Q: A tyrosine on one strand of the target, a HicB family antitoxin from a type II toxin-antitoxin system, lies against two helices of a 74-residue minibinder. How is the interface arranged around it?

Target: MERIIMNICASSDSFAAYSESCEGIYAAGDTVEECKKDVETAIDLIKKNLPEEQWPEQIKKDYVLVWRYDVQSLLYYYGNMLSLSGLERLTGIHQKQLWAYMHGRSKPRVQQKERIEKALHGFAAELSELSLV

Starting binder: MSEKRKKLLKKGEKLVKKFAKLGMNESFLDFAKNLFEEIAEDEDMTDEEVEERFNKEFDALQALLEKLEARRNR

A: That is target Y26, which touches binder F31, A60, L61 and L64 and hydrogen-bonds to binder E57. Farther along, binder K67, R71, R72 and R74 form salt bridges with target aspartates. All structures and binding changes here are computed, not measured. Each variant mutates the incumbent, the best binder so far.

Q: What happens with M to W at position 24, L to V at 64 and R to N at 71?

A: Predicted affinity falls sharply. In the incumbent, these residues touch target S11, Y26 and D30, respectively. The variant has no reliable placement, so the cause is unclear.

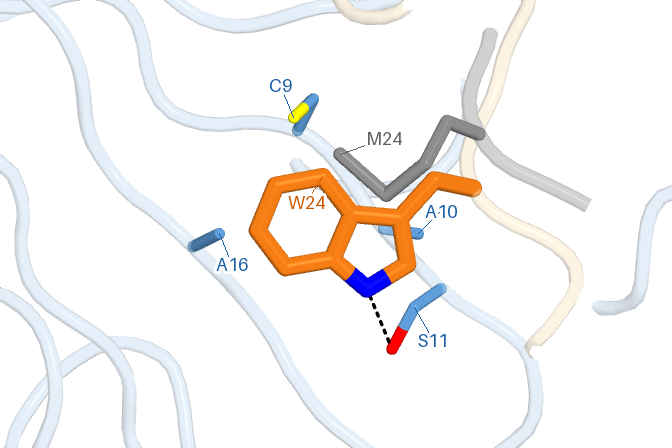
M to W at position 24 is shown near target A10 and S11, with the old side chain gray, the new one orange and target residues blue. Throughout, dashed lines are the polar contacts of just the one model drawn; only those that persist from model to model count as bonds in the text.

Q: And M to A at position 24 with F to H at 31?

A: This pair is expected to hurt. Alanine only grazes target S11, while histidine keeps target Y18 but loses E20 and Y26. Reduced nonpolar coverage at either position may be responsible.

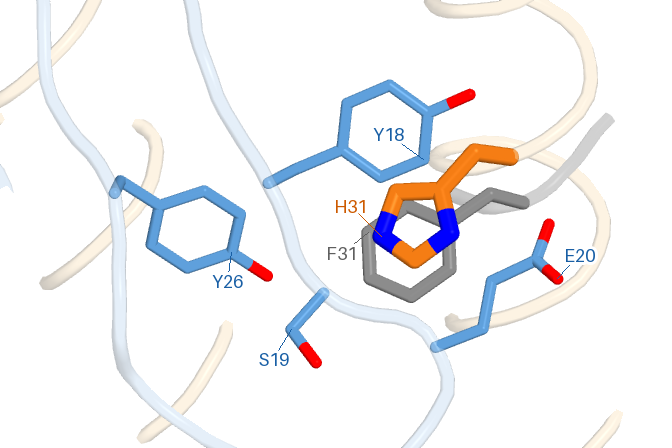
F to H at position 31 appears beside target Y18, E20 and Y26.

Q: What about E to I at position 57 and L to W at 64?

A: Predicted affinity holds about level, and the incumbent stays. Isoleucine removes a like charge near target E23 but gives up the hydrogen bond to Y26. Tryptophan reaches target A16, A17 and Y18 and hydrogen-bonds to the A27 backbone. The binder shifts, losing some contacts around target S11 and S12, so gains and losses may cancel.

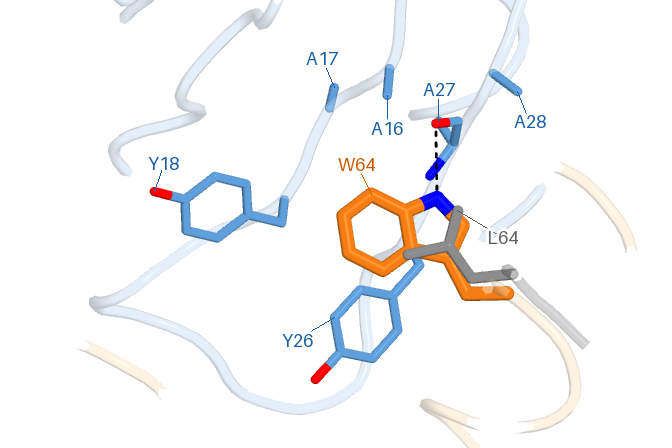
L to W at position 64 is drawn with target A16, Y18, Y26 and A27.

Q: N to K at position 25, F to Y at 28 and R to Q at 71?

A: The modelled interaction gets much weaker, with no dependable arrangement to inspect. Binder F28 originally rests against target C9 and Y18, where an added hydroxyl might fit poorly, but no mutation is isolated.

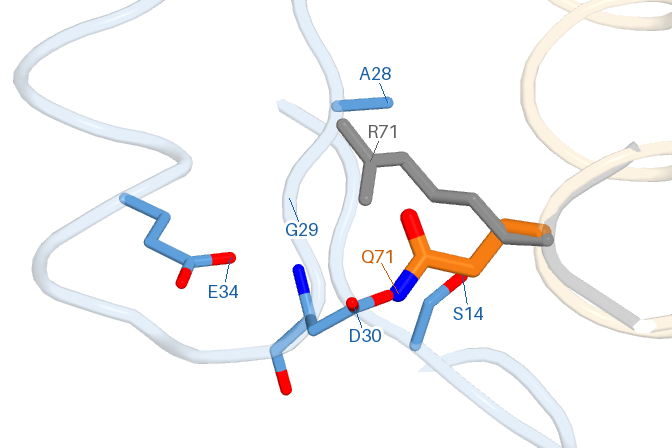
R to Q at position 71 is overlaid on the incumbent's pose near target A28, G29 and D30.

Q: L to A at position 64 and R to E at 72?

A: These are expected to hurt badly. The new contacts are uncertain, but alanine offers less surface to target Y26 and A27, and glutamate could repel target D13, the arginine's salt-bridge partner.

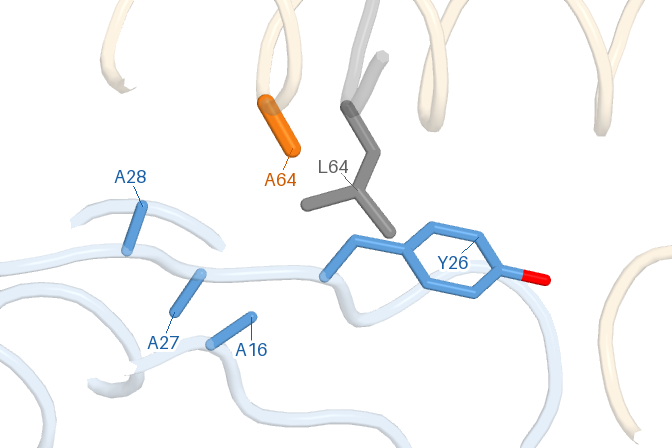
L to A at position 64 appears near target Y26 and A27.

Q: How about N to Y at position 25, L to F at 68 and R to W at 72?

A: Predicted affinity drops steeply. Tyrosine reaches target S73 and Y76, and phenylalanine touches target A28 as well as A16. Losing the salt bridge to target D13 and a hydrogen bond to S12 may outweigh that extra packing.

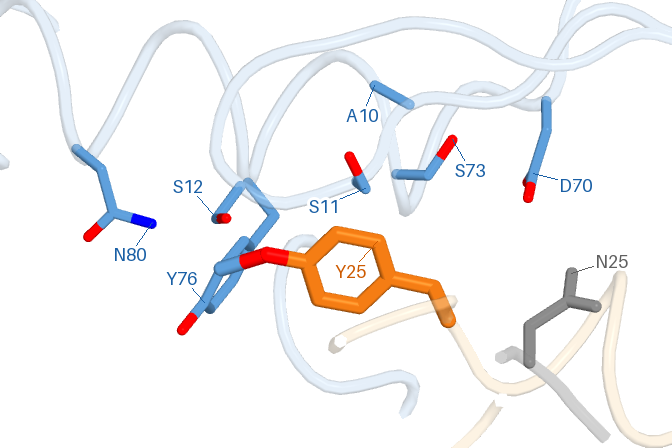
N to Y at position 25 is shown with target D70, S73 and Y76.

Q: F to Y at position 28, L to F at 68 and R to L at 72?

A: The modelled interaction weakens greatly. Leucine cannot keep the salt bridge to target D13, but without a trustworthy structure, the mutations' effects remain unresolved.

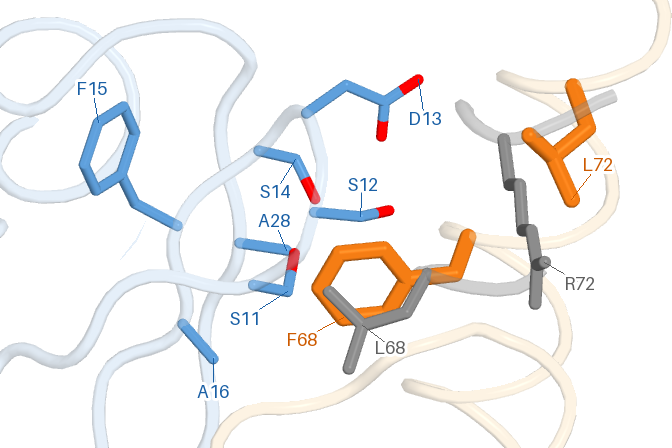
L to F at position 68 and R to L at 72 appear near target D13, A16 and A28.

Q: G to S at position 23 with E to M at 57?

A: Predicted affinity falls a long way. Binder G23 skims target A10, S11 and S12, and methionine would forfeit binder E57's hydrogen bond to target Y26. The variant's placement is too uncertain to say which matters.

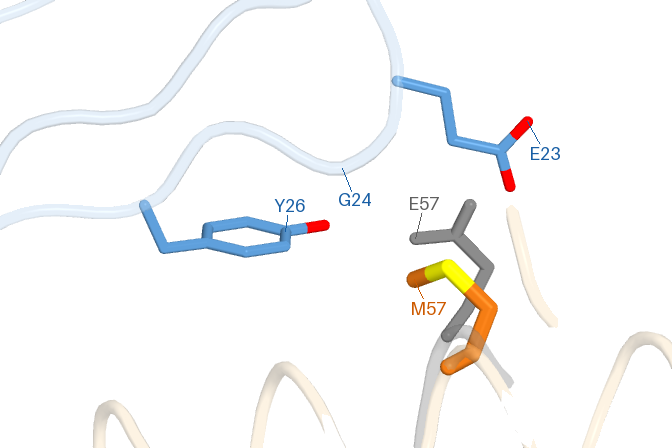
E to M at position 57 is drawn beside target E23 and Y26.

Q: M to S at position 24, F to P at 28 and E to Q at 57?

A: This is expected to hurt severely, and no clear binding arrangement emerges. Proline lacks a backbone hydrogen-bond donor and might distort the binder's second helix where it meets target C9 and Y18.

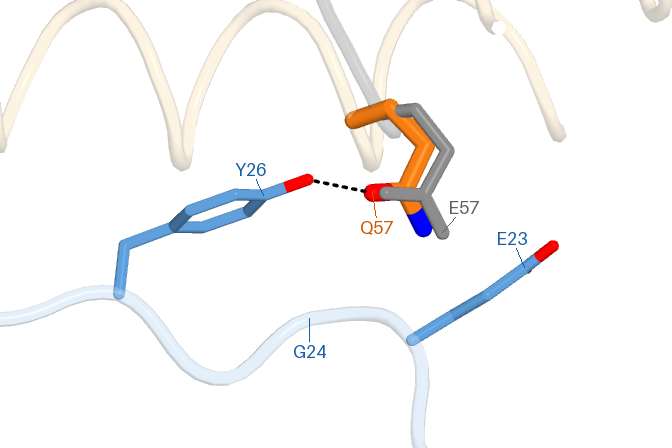
E to Q at position 57 appears with target E23, G24 and Y26.

Q: G to R at position 23, L to V at 61 and L to D at 68?

A: The modelled interaction becomes far weaker, and the new contacts cannot be assigned. Valine may reach target Y26 less well, while aspartate puts a charge where leucine meets nonpolar target A16.

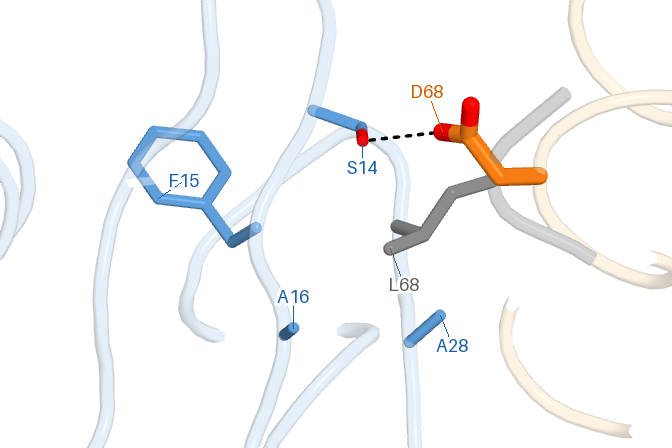
L to D at position 68 is shown near target A16 and A28.

Q: F to L at position 28, M to K at 45 and R to L at 71?

A: Predicted affinity rises, making this the incumbent. Binder L28 still meets target C9 and Y18, and binder L71 keeps target A28 and G29 without the D30 salt bridge. Binder K45 has no lasting target contact. Elsewhere, binder S27 gains a hydrogen bond to target Y18, and binder F31 reaches target S19. Leucine plausibly suits both nonpolar patches, though the credit cannot be divided.

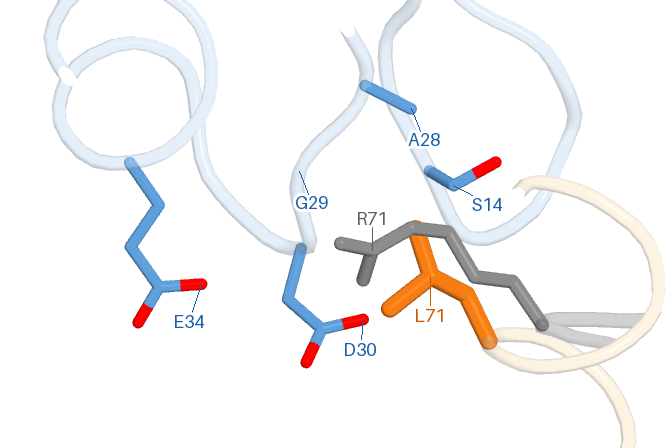
R to L at position 71 is drawn with target A28, G29 and D30.

Q: G to T at position 23 and N to A at 25?

A: The modelled interaction gets much stronger, and both mutations join the incumbent. Glycine only brushes target S11, whereas threonine hydrogen-bonds to the backbone and side chain of target S12. Position 25 trades target Q72 and S73 for packing against C9 and a backbone-to-backbone hydrogen bond with A10. Binder M24 also reaches target A10. Together, a hydroxyl and a smaller side chain seem to seat this loop against the target strand.

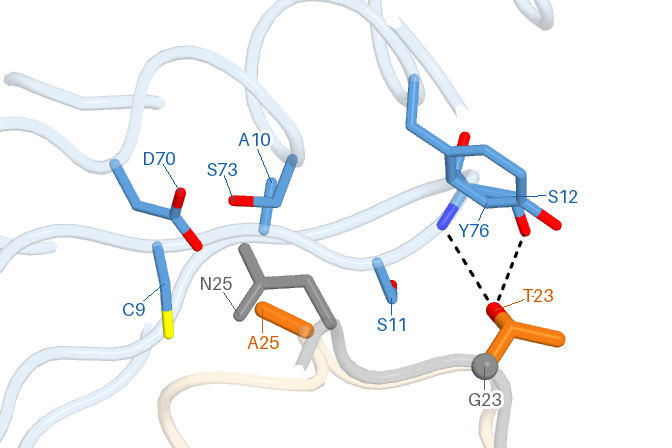
G to T at position 23 and N to A at 25 appear beside target C9, A10 and S12.

Q: On this background, what of M to A at position 24 and F to H at 31?

A: They are again expected to hurt. Histidine gains a hydrogen bond to target Y26 but loses S19. Alanine leaves target A10 and S11 for Q72 and Y76, and binder T23 and A25 lose their previous hydrogen bonds. The loop's replacement contacts apparently fail to compensate.

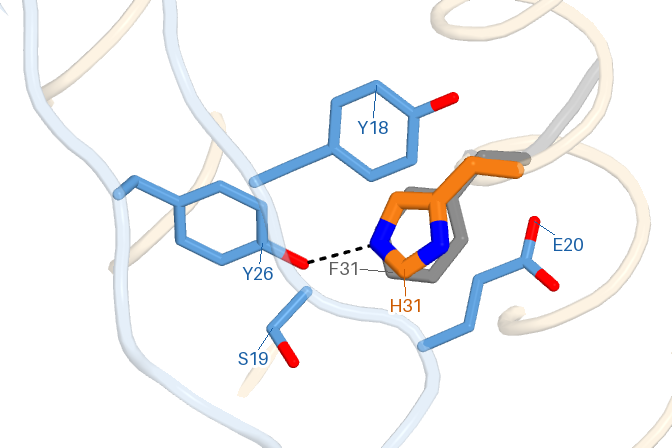
F to H at position 31 is shown among target Y18, S19, E20 and Y26.

Q: E to P at position 43 and R to H at 72?

A: Predicted affinity falls. Neither residue at 43 steadily touches the target. Histidine replaces the salt bridge to target D13 with hydrogen bonds to S12 and D13, while binder T23 loses its bonds to target S12. Either exchange could contribute.

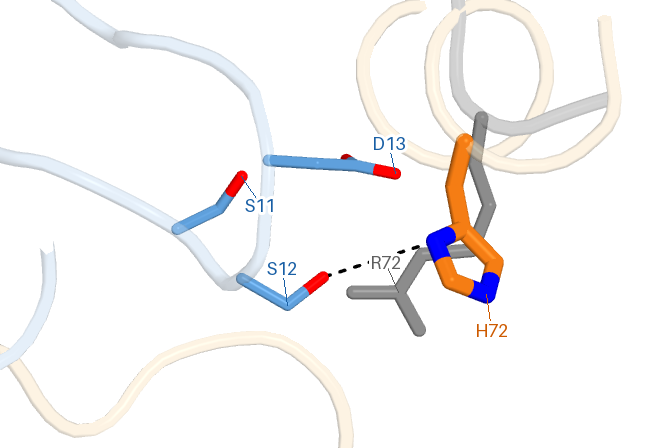
R to H at position 72 appears near target S12 and D13.

Q: L to V at position 28 and L to F at 71?

A: The modelled interaction weakens markedly. Valine retains target C9 and Y18, and phenylalanine adds target S14 and D30, so local contacts explain little. The cost may lie in binder T23 losing its hydrogen bonds to target S12.

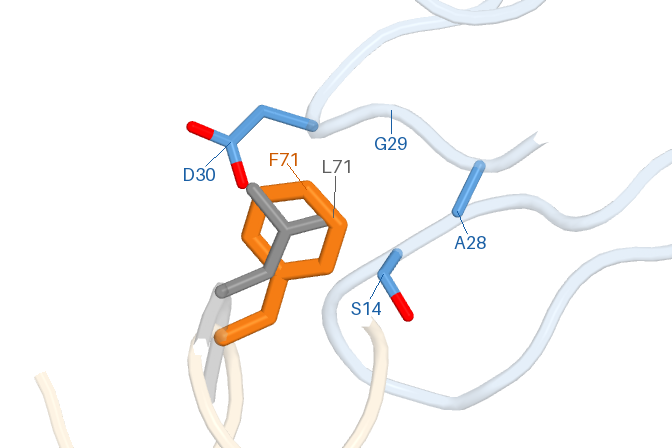
L to F at position 71 is drawn with target S14, A28, G29 and D30.

Q: M to L at position 24 and K to Y at 67?

A: Predicted affinity falls heavily. Leucine loses target A10 and scarcely reaches S11, while tyrosine keeps target A28 but loses the D38 salt bridge. Binder T23's hydrogen bonds and R72's salt bridge also disappear, suggesting a wider disturbance.

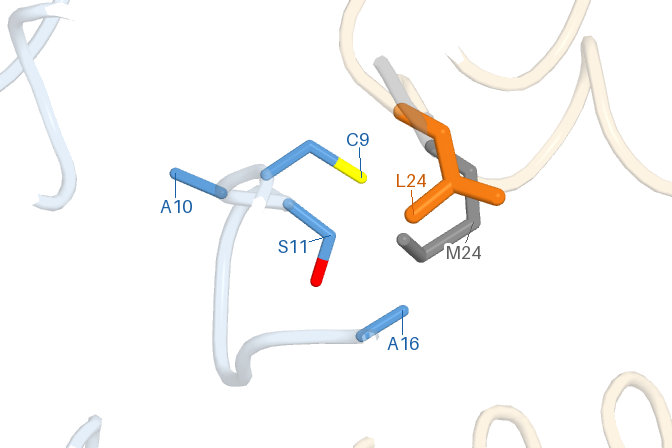
M to L at position 24 is shown beside target A10 and S11.

Q: L to F at position 22 and R to L at 74?

A: These are expected to hurt greatly. Both residues at 22 only skim the target around S11, whereas leucine at 74 loses the salt bridge to target D30. That loss is a plausible cause, though unisolated.

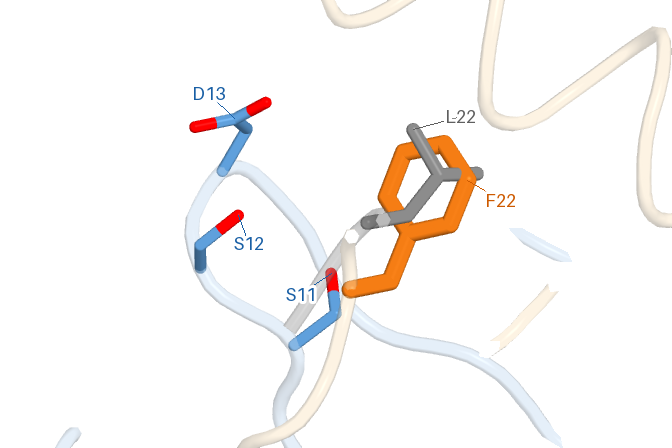
L to F at position 22 appears near target S11, S12 and D13.

Q: Which design comes out best overall?

A: The incumbent, with far higher predicted affinity than the start. It carries G to T at position 23, N to A at 25, F to L at 28, M to K at 45 and R to L at 71.

Final binder: MSEKRKKLLKKGEKLVKKFAKLTMAESLLDFAKNLFEEIAEDEDKTDEEVEERFNKEFDALQALLEKLEALRNR

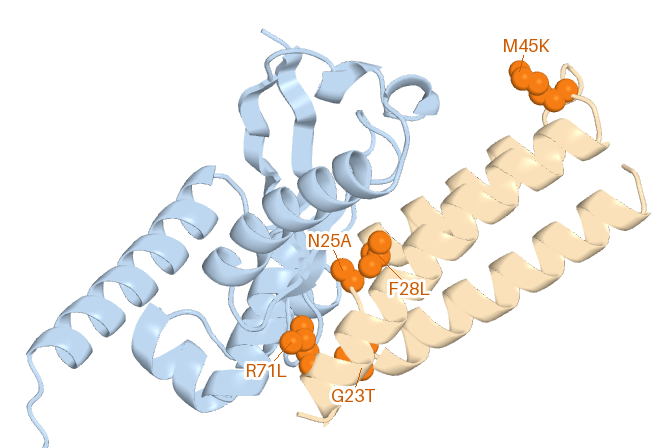
The final complex shows the target in pale blue and the binder in pale orange, with side chains that differ from the start as orange spheres.

Q: What does this target want from a binder?

A: The predictions favor a loop fitted against target C9 through S12, with threonine at binder position 23 for hydrogen bonds, methionine at 24 for packing and a small alanine at 25. They also favor nonpolar cover for the target's strands: binder L28 and F31 over target Y18, binder F31, A60, L61 and L64 around target Y26, and binder L68 and L71 against target A28. Binder S27 and E57 add hydrogen bonds to those tyrosines, while positive side chains at 67, 72 and 74 pair with target D38, D13 and D30, respectively.

Because the mutations come in groups, advice on single positions is tentative. Still, the predictions argue against removing those positive charges, shrinking the third helix's contacting leucines, putting polar residues on the nonpolar face, or adding bulk at the expense of the loop's hydrogen bonds.